The binder, a 92-residue minibinder, covers a patch of helices and loops on its target, an HD domain-containing protein. The helices present leucine, valine and phenylalanine side chains alongside a few charged ones, and the loops offer backbone groups for hydrogen bonding.

Target sequence: MLKGDFGGFPVDRLTHSLQTATLAHRDSQDEEYVVCALLHDIGDTLGSYNHADVAAVLLEPFVSAENHWMVKHHGVFQGYYFFHHMGMDRNLRDNYRDVPELFKRTAHFCEKYDAAAFDPDAETLPLAFFEPMVRRVFAEPKRTLYKAAFEKIG

Starting binder sequence: MRFKFKLGGYGALVDLLLRYLPAEETGDEIAKLIFRALEVMANDERAFQRFKALYYRAAETGSDEDWERVFEFIERFMREHLPEIYERYRRQ

Predicted structure:
């Protein structure tokens, strides 16, 4: 059930992912950023901030180091908005203040797009709209593909 | 809560399907797999709910029987929706 994967939020995870990408796209972020926004939550579960992120591992060969870092750490940064509901420290992102440009990029992503993408009435571009963007980003890997990265999930 | 530390439904599906890619997969094949999986499940709520039920039960119990049911679902999904990838996997 698309609607049944809500995790306690007002939209399901696919709709959330589409809204995140739609918000980034409407805010004129570049194509690689929009692809990262679309796929950022594909492997995450609520409270899985310590696991190798399926999205980060998947995207690593195809995106910049800064975009990969953003996706890899977004769960910890998103925790600012809901870790307290789980009795967890919402400020774990402060561990990354020693990398201020990466901190700023990831905080911006979470504040403006990821945390905002829970509006059941908001515009949500369809999956087919994003497919050409994803195909273009994945068509030209920045480094050699390494299947072993996918075997770490499990 | 142990359930909260498992992959989400779409993530679990994509992760399991990616294990069927040959060692020399291309970025284009990965993108096709992701979009086909998302597209099929977005348009077949019953199939997605069936997958989620199988996956989360297997993750909770850890039993070989429950995981066998998950992999049976994945193989049928591959045969029906990703036949080119499935055929290459079979030849390995």
């Amino acid at each position: 059930m698309l609607k049944g994967d809500f995790g306690g939020f007002p939209v399901d995870r696919l709709t959330h992912s589409l809204q995140t990408a739609t918000l980034a796209h409407r805010d004129s972020q570049d194509e690689e950023y929009v692809v990262c926004a679309l796929l950022h939550d594909i492997g995450d579960t609520l409270g899985s901030y310590n696991h190798a992120d399926v999205a980060a591992v998947l995207l690593e060969p195809f995106v910049s180091a800064e975009n990969h870092w953003m996706v890899k750490h977004h769960g910890v940064f998103q925790g600012y908005y809901f870790f307290h509901h789980m009795g967890m420290d919402r400020n774990l992102r402060d561990n990354y203040r020693d990398v201020p440009e990466l901190f700023k990029r990831t905080a911006h992503f979470c504040e403006k797009y990821d945390a905002a993408a829970f509006d059941p009435d908001a515009e949500t571009l369809p999956l087919a709209f994003f497919e050409p963007m994803v195909r273009r980003v994945f068509a030209e890997p920045k480094r050699t593909l390494y299947k072993a990265a996918f075997e770490k999930i499990g | 809560m142990r359930f909260k530390f498992k992959l989400g439904g779409y993530g679990a599906l994509v992760d399991l399907l990616l294990r069927y890619l040959p060692a020399e997969e291309t970025g284009d094949e990965i993108a096709k797999l992701i979009f086909r999986a998302l597209e099929v499940m977005a348009n077949d709520e019953r199939a997605f709910q069936r997958f989620k039920a199988l996956y989360y039960r297997a993750a909770e119990t850890g039993s070989d029987e429950d995981w066998e049911r998950v992999f049976e679902f994945i193989e049928r999904f591959m045969r029906e929706h990703l036949p080119e990838i499935y055929e290459r996997y079979r030849r390995q």

Every structure and binding outcome here is computed rather than measured.

At the start, Ile30, Ala31, Ile34, Phe35 and Leu38 of binder helix 2 lie against a surface that includes target Leu58, Leu127, Val134 and Phe138. Binder Asp28 forms a salt bridge with target Arg135, and Gly11 of binder helix 1 shares a backbone hydrogen bond with target Ile42. Each mutant is made from the running best, initially this design.

## Mutant 1: Lys52 to Met

Relative to the running best, the Lys52 to Met mutant is predicted to bind worse. Lys52, in binder helix 3, donates a hydrogen bond to the backbone of target Gly4. Methionine has no donor on its side chain and finds no lasting partner. The binder shifts, bringing its Phe3 against target Met86 and its Leu7 against target Arg13, which apparently does not repay the lost bond. Lys52 stays.

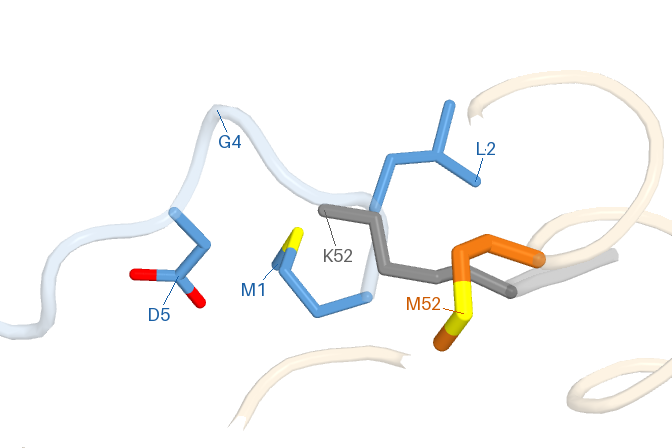
Lys52 to Met near target Met1, Leu2, Gly4 and Asp5, with the old side chain gray, the new one orange and target residues blue. Here and below, any dashes link polar atoms that lie close in one sampled model; the text follows the consensus of the predictions, so the two can differ.

## Mutant 2: Leu18 to Ile and Phe48 to Met

When Leu18 to Ile and Phe48 to Met are introduced, the modelled complex is weaker. In binder helix 1, Leu18 only grazes target Leu58 and Lys147, whereas isoleucine rests against target Phe150. In helix 3, Phe48 brushes target Leu2 and Asp5, and methionine holds no contact. The binder moves, and its Phe5 meets target Leu46. These contacts do not explain the decline, and neither mutation can be blamed alone. Both are dropped.

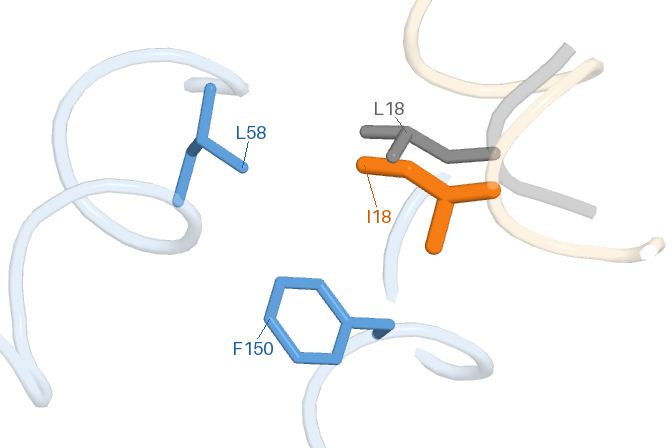
Leu18 to Ile, with target Leu58 and Phe150.

## Mutant 3: Ala31 to Phe

Introducing Ala31 to Phe into the binder greatly decreases its predicted affinity. The alanine methyl, on helix 2, sits against target Arg135 and Phe138. With phenylalanine, the binder can no longer be placed reliably on the target. The likely reason is that the helix lies too close here to admit a ring. Ala31 stays.

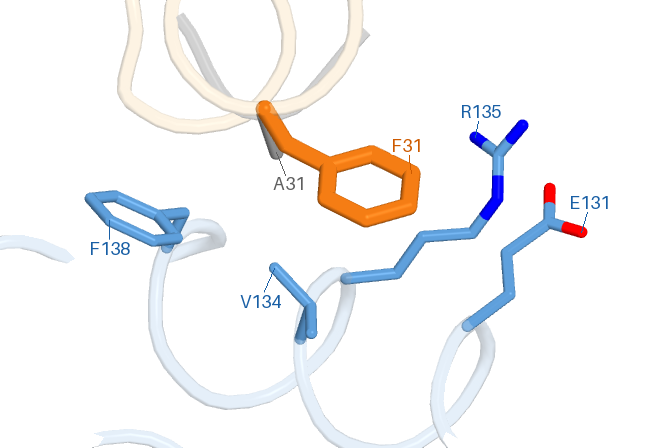
Ala31 to Phe, with target Glu131, Val134, Arg135 and Phe138.

## Mutant 4: Ala23 to Phe and Leu38 to Lys

Together, Ala23 to Phe and Leu38 to Lys are predicted to render the binder far less potent at binding the target. Ala23, in a binder loop, has no consistent partner, while Leu38 in helix 2 leans on target Leu127. The mutant has no convincing bound arrangement. A charge on that nonpolar surface is a plausible cause, although the loop mutation may also contribute. Neither is kept.

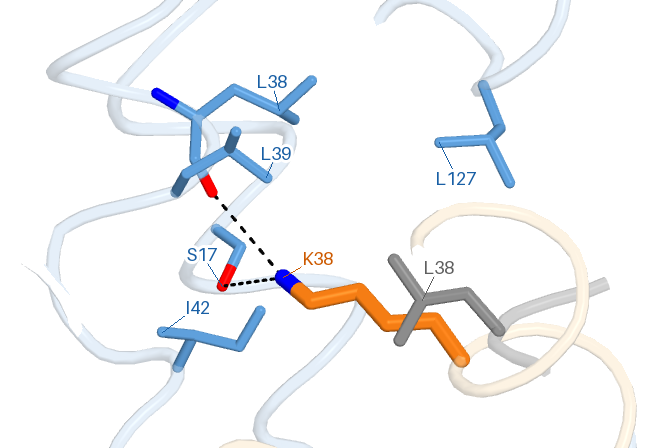
Leu38 to Lys, with target Ser17, Leu38, Leu39, Ile42 and Leu127.

## Mutant 5: Gln49 to Val

The Gln49 to Val substitution sharply reduces predicted affinity. Gln49, in binder helix 3, only skims target Gly4, yet with valine the binder's placement becomes uncertain. So faint a contact does not explain the loss. Valine branches close to the backbone and may suit the helix poorly. Gln49 stays.

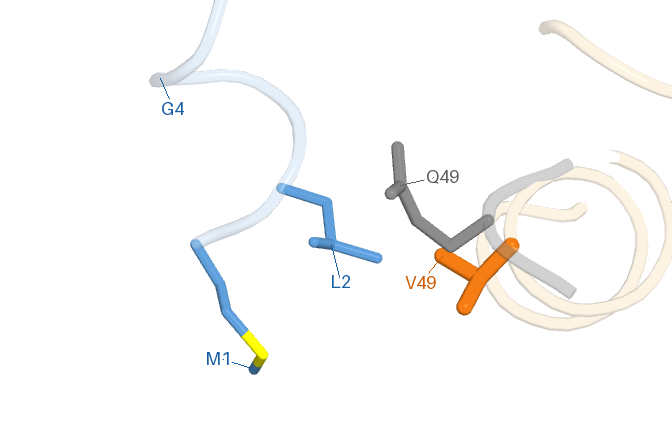
Gln49 to Val, with target Met1, Leu2 and Gly4.

## Mutant 6: Phe35 to Met

Relative to the running best, the Phe35 to Met mutant is predicted to bind better. From binder helix 2, both side chains contact target Leu127, Glu131 and Val134, but the binder settles into a shifted position. Since the partners are unchanged, the gain may come from fit: methionine is still nonpolar, and it can bend where a ring cannot. This mutant becomes the running best.

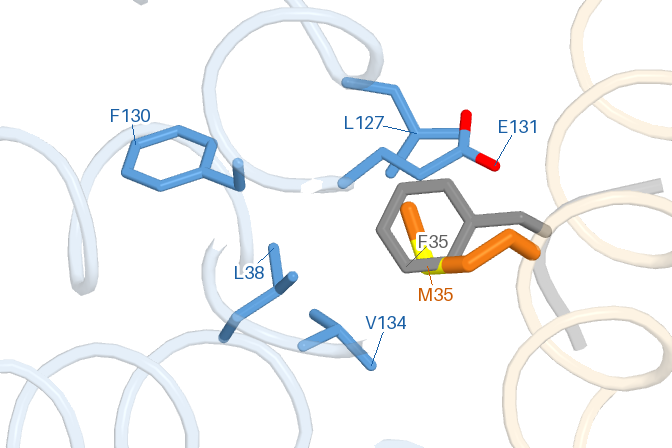
Phe35 to Met, with target Leu127, Phe130, Glu131 and Val134.

## Mutant 7: Met41 to Trp

When Met41 to Trp is introduced, the computed complex is much weaker. Met41, in binder helix 2, has no persistent target contact in the running best, so lost packing does not explain why the mutant lacks a well-defined docking. Perhaps the large indole crowds the nearby target surface or the binder's own core. Met41 stays.

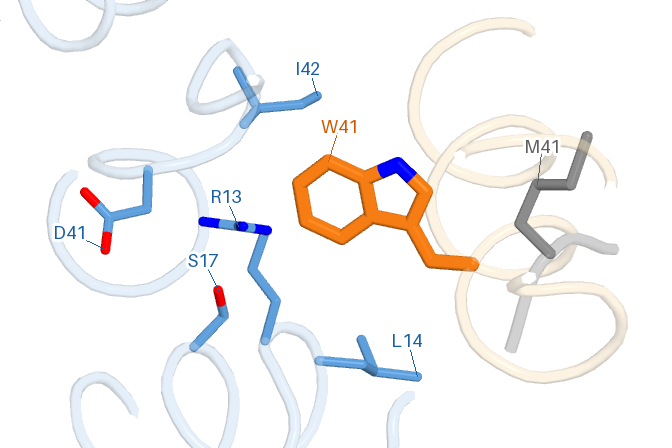
Met41 to Trp, with target Arg13, Leu14, Ser17, Asp41 and Ile42.

## Mutant 8: Phe5 to Tyr

Introducing Phe5 to Tyr leaves predicted affinity about unchanged. Phe5, in the binder's N-terminal loop, lies against target Gly7, while tyrosine keeps no regular contact. That contact therefore seems to be worth little, and the added hydroxyl brings no evident benefit. Phe5 stays.

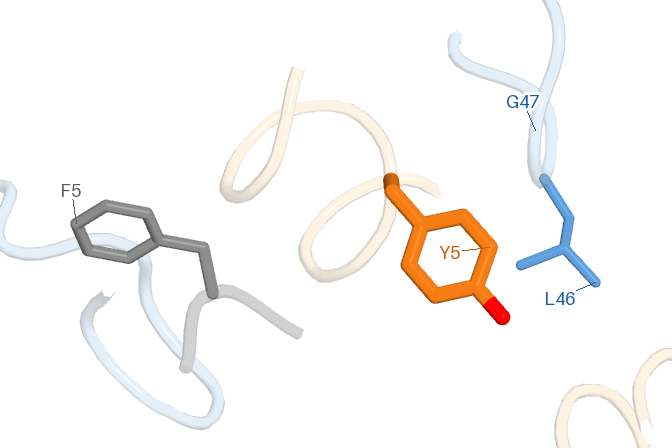
Phe5 to Tyr, with target Leu46 and Gly47 and the old binder laid onto the new pose.

## Mutant 9: Leu7 to Pro

Leu7 to Pro renders the binder neither more nor less potent in predicted binding. In the running best, this loop leucine contacts target Phe6, Phe9 and Arg13, whereas proline meets target Thr45. The loop appears able to trade one set of partners for another at little cost, even with a shorter, more constrained residue. The mutation is not carried forward.

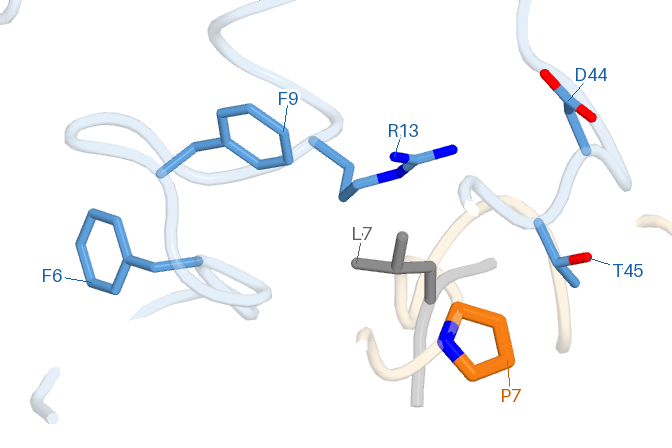
Leu7 to Pro, with target Phe6, Phe9, Arg13, Asp44 and Thr45.

## Mutant 10: Glu45 to Trp

The Glu45 to Trp substitution strongly reduces computed affinity. Glu45, in binder helix 3, has no stable contact with the target, and the mutant yields no trustworthy bound structure. The contacts offer no explanation, though a broad, rigid ring may be hard to accommodate near the target's N-terminus. Glu45 stays.

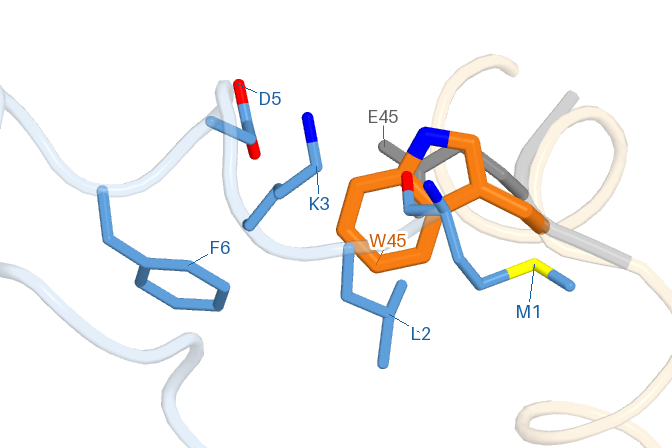
Glu45 to Trp laid onto the earlier design's pose, with target Met1, Leu2, Lys3, Asp5 and Phe6.

## Mutant 11: Leu38 to Phe

Relative to the running best, the Leu38 to Phe mutant is expected to bind far worse. Binder Leu38 touches target Leu127, and phenylalanine also reaches target Leu14, Leu39 and Ile42. However, the binder shifts, and its Ile30 loses contact with target Phe150. The ring may be too large, levering helix 2 out of its seat. More contacts at one position need not improve the whole interface. Leu38 stays.

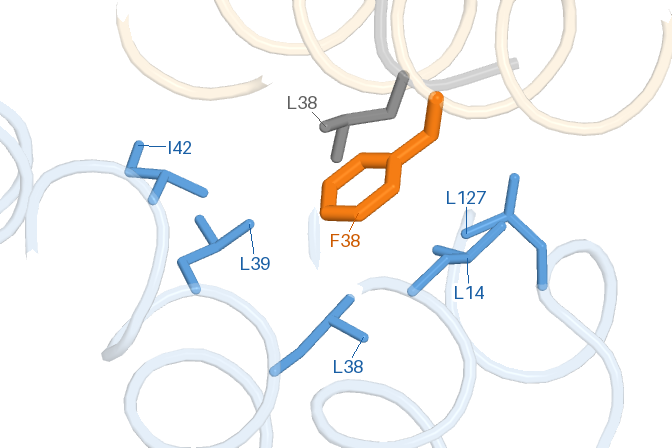
Leu38 to Phe, with target Leu14, Leu38, Leu39, Ile42 and Leu127.

## Mutant 12: Glu25 to Val

When Glu25 to Val is introduced, the predicted complex is tighter. Glu25, in the binder loop between helices 1 and 2, makes only glancing contact with target Leu145 and Phe150. Valine nestles against Leu145, and their backbones form a hydrogen bond. A nonpolar side chain that favors an extended backbone probably helps the two loops pair. Val25 joins Met35 in the running best.

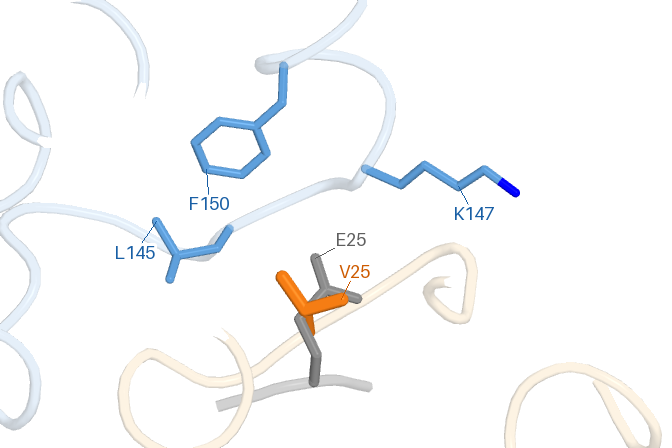
Glu25 to Val, with target Leu145, Lys147 and Phe150.

## Mutant 13: Asp15 to Leu and Ala42 to Leu

Introducing Asp15 to Leu and Ala42 to Leu into the binder increases its predicted affinity. In helix 1, Asp15 contacts target Ile153, and leucine keeps that contact while adding target Val54. In helix 2, Ala42 scarcely reaches target Leu14, whereas leucine engages target Leu14, Leu18 and Leu127.

The binder also repositions. Its Lys6 and Gly8 gain backbone hydrogen bonds with target Leu46 and Asp44, respectively, and its Tyr10 meets target Asp41. Both leucines plausibly cover nonpolar surface that was underused, but their contributions cannot be separated. Both enter the running best.

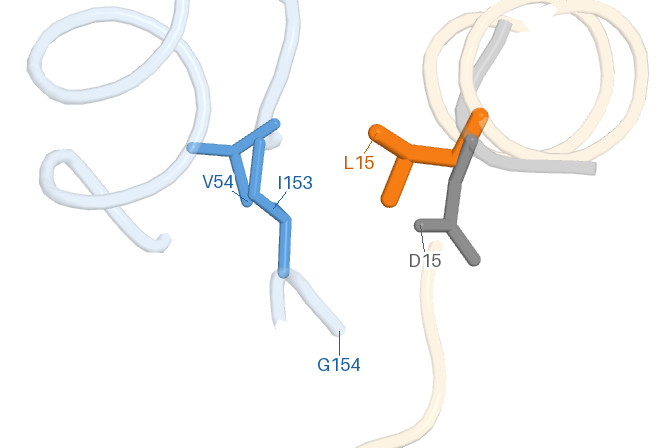
Asp15 to Leu, with target Val54, Ile153 and Gly154.

## Mutant 14: Tyr10 to Glu

Tyr10 to Glu leaves the binder about as potent as before in modelled binding. Tyr10, in helix 1, lies against target Leu14, Asp41 and Ile42. Glutamate keeps Leu14 and adds packing and a salt bridge with target Arg13. Elsewhere, binder Phe5 parts from target His51, and binder Lys6 and Gly8 lose their backbone bonds to target Leu46 and Asp44. The charge pair may simply offset these losses. Tyr10 stays.

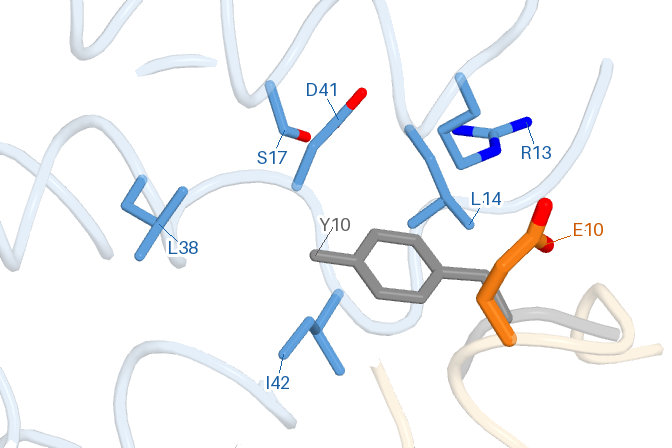
Tyr10 to Glu, with target Arg13, Leu14, Asp41 and Ile42.

## Mutant 15: Glu24 to Met

The Glu24 to Met substitution is roughly neutral with respect to predicted affinity. At this binder loop position, both residues rest on target Thr144 and Tyr146, which suggests that the contact needs no charge. Binder Val14 loses its contact with target Ile42, with no clear net effect. Glu24 stays.

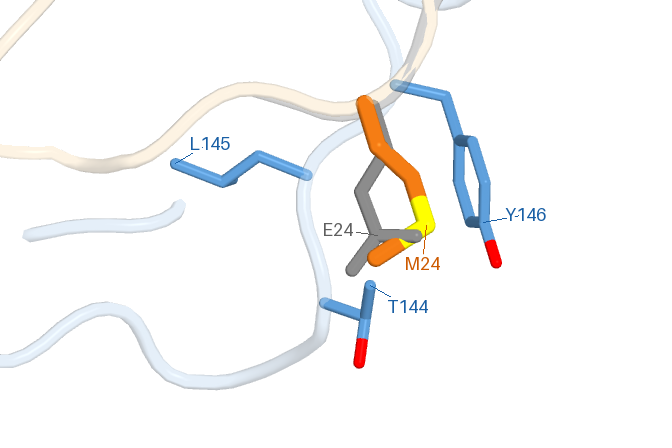
Glu24 to Met, with target Thr144, Leu145 and Tyr146.

## Mutant 16: Glu45 to Arg

Relative to the running best, the Glu45 to Arg mutant is predicted to bind about the same. Neither side chain engages the target consistently, although the backbone bond between binder Gly11 and target Ile42 is lost. Since charge reversal is tolerated, the earlier tryptophan result more likely reflects the ring's shape or hydrophobicity than removal of the acid. Glu45 stays.

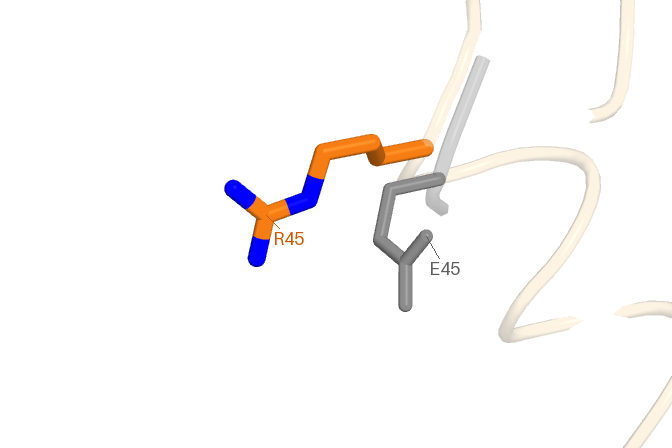
Glu45 to Arg, with no target residue close enough to be drawn.

## Mutant 17: Leu38 to Asp

When Leu38 to Asp is introduced, the modelled complex is far weaker. Binder Leu38 sits against target Leu127, and with aspartate no dependable binding mode emerges. A carboxylate would probably have to shed water among nonpolar side chains with little in return. Together with the phenylalanine mutant and, less directly, the lysine double mutant, this suggests a site selective for both size and hydrophobicity. Leu38 stays.

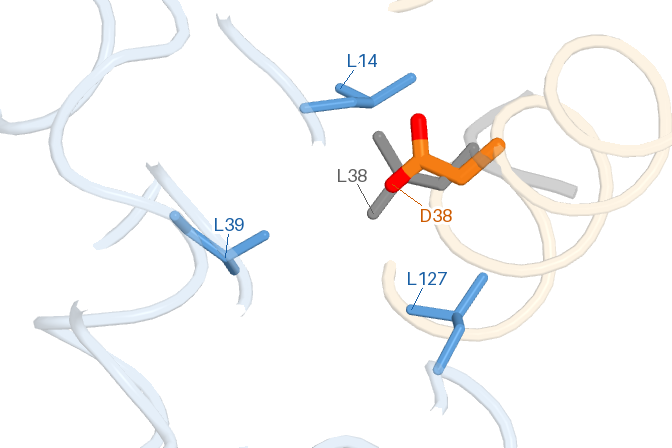
Leu38 to Asp laid onto the earlier design's pose, with target Leu14, Leu39 and Leu127.

## The resulting design

The best design overall is mutant 13, which carries Asp15 to Leu, Glu25 to Val, Phe35 to Met and Ala42 to Leu. It is predicted to bind far better than the starting design, and its interface is modelled with confidence.

Final binder sequence: MRFKFKLGGYGALVLLLLRYLPAEVTGDEIAKLIMRALEVMLNDERAFQRFKALYYRAAETGSDEDWERVFEFIERFMREHLPEIYERYRRQ

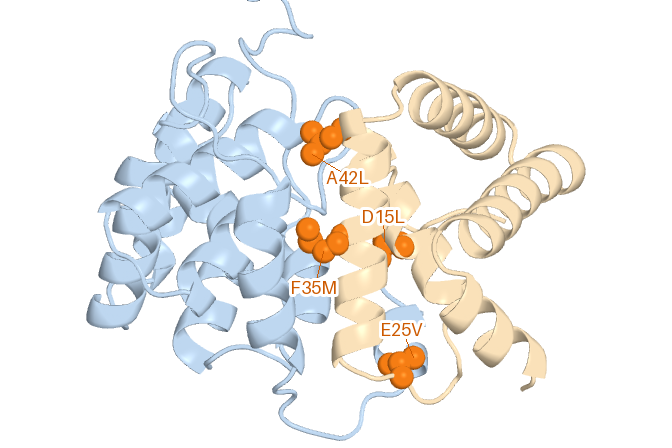
The whole final complex, with the target pale blue, the binder pale orange and the side chains that differ from the start as orange spheres.

## What this target wants

The predictions favor a closely fitted nonpolar face on binder helix 2. Ile30 and Ile34 cover target Phe138, with a small residue at position 31 beside them. Flexible methionine is preferred to phenylalanine at 35, and leucine suits 38, both against target Leu127. Leucines at binder positions 15 and 42 are favored as a pair, the first reaching target Val54 and Ile153 and the second target Leu14, Leu18 and Leu127. Binder Asp28 and Arg36 add salt bridges to target Arg135 and Glu131, respectively, though neither these nor the isoleucines are tested by mutation.

Around this core, the favored design pairs backbone with backbone. Binder Lys6, Gly8 and Gly11 bond to target Leu46, Asp44 and Ile42, while binder Ala23 and Val25 bond to target Lys147 and Leu145. Valine is preferred to glutamate at 25. Binder positions 5, 7, 10 and 24 each accept the one alternative tried, without gain.

The predictions argue against large aromatic residues at binder positions 31, 38, 41 and 45, a charge at 38, valine at 49, and giving up the hydrogen-bonding lysine at 52 for methionine. They also disfavor the combination of Ile18 and Met48. Even a position with little or no target contact should not be assumed free to change.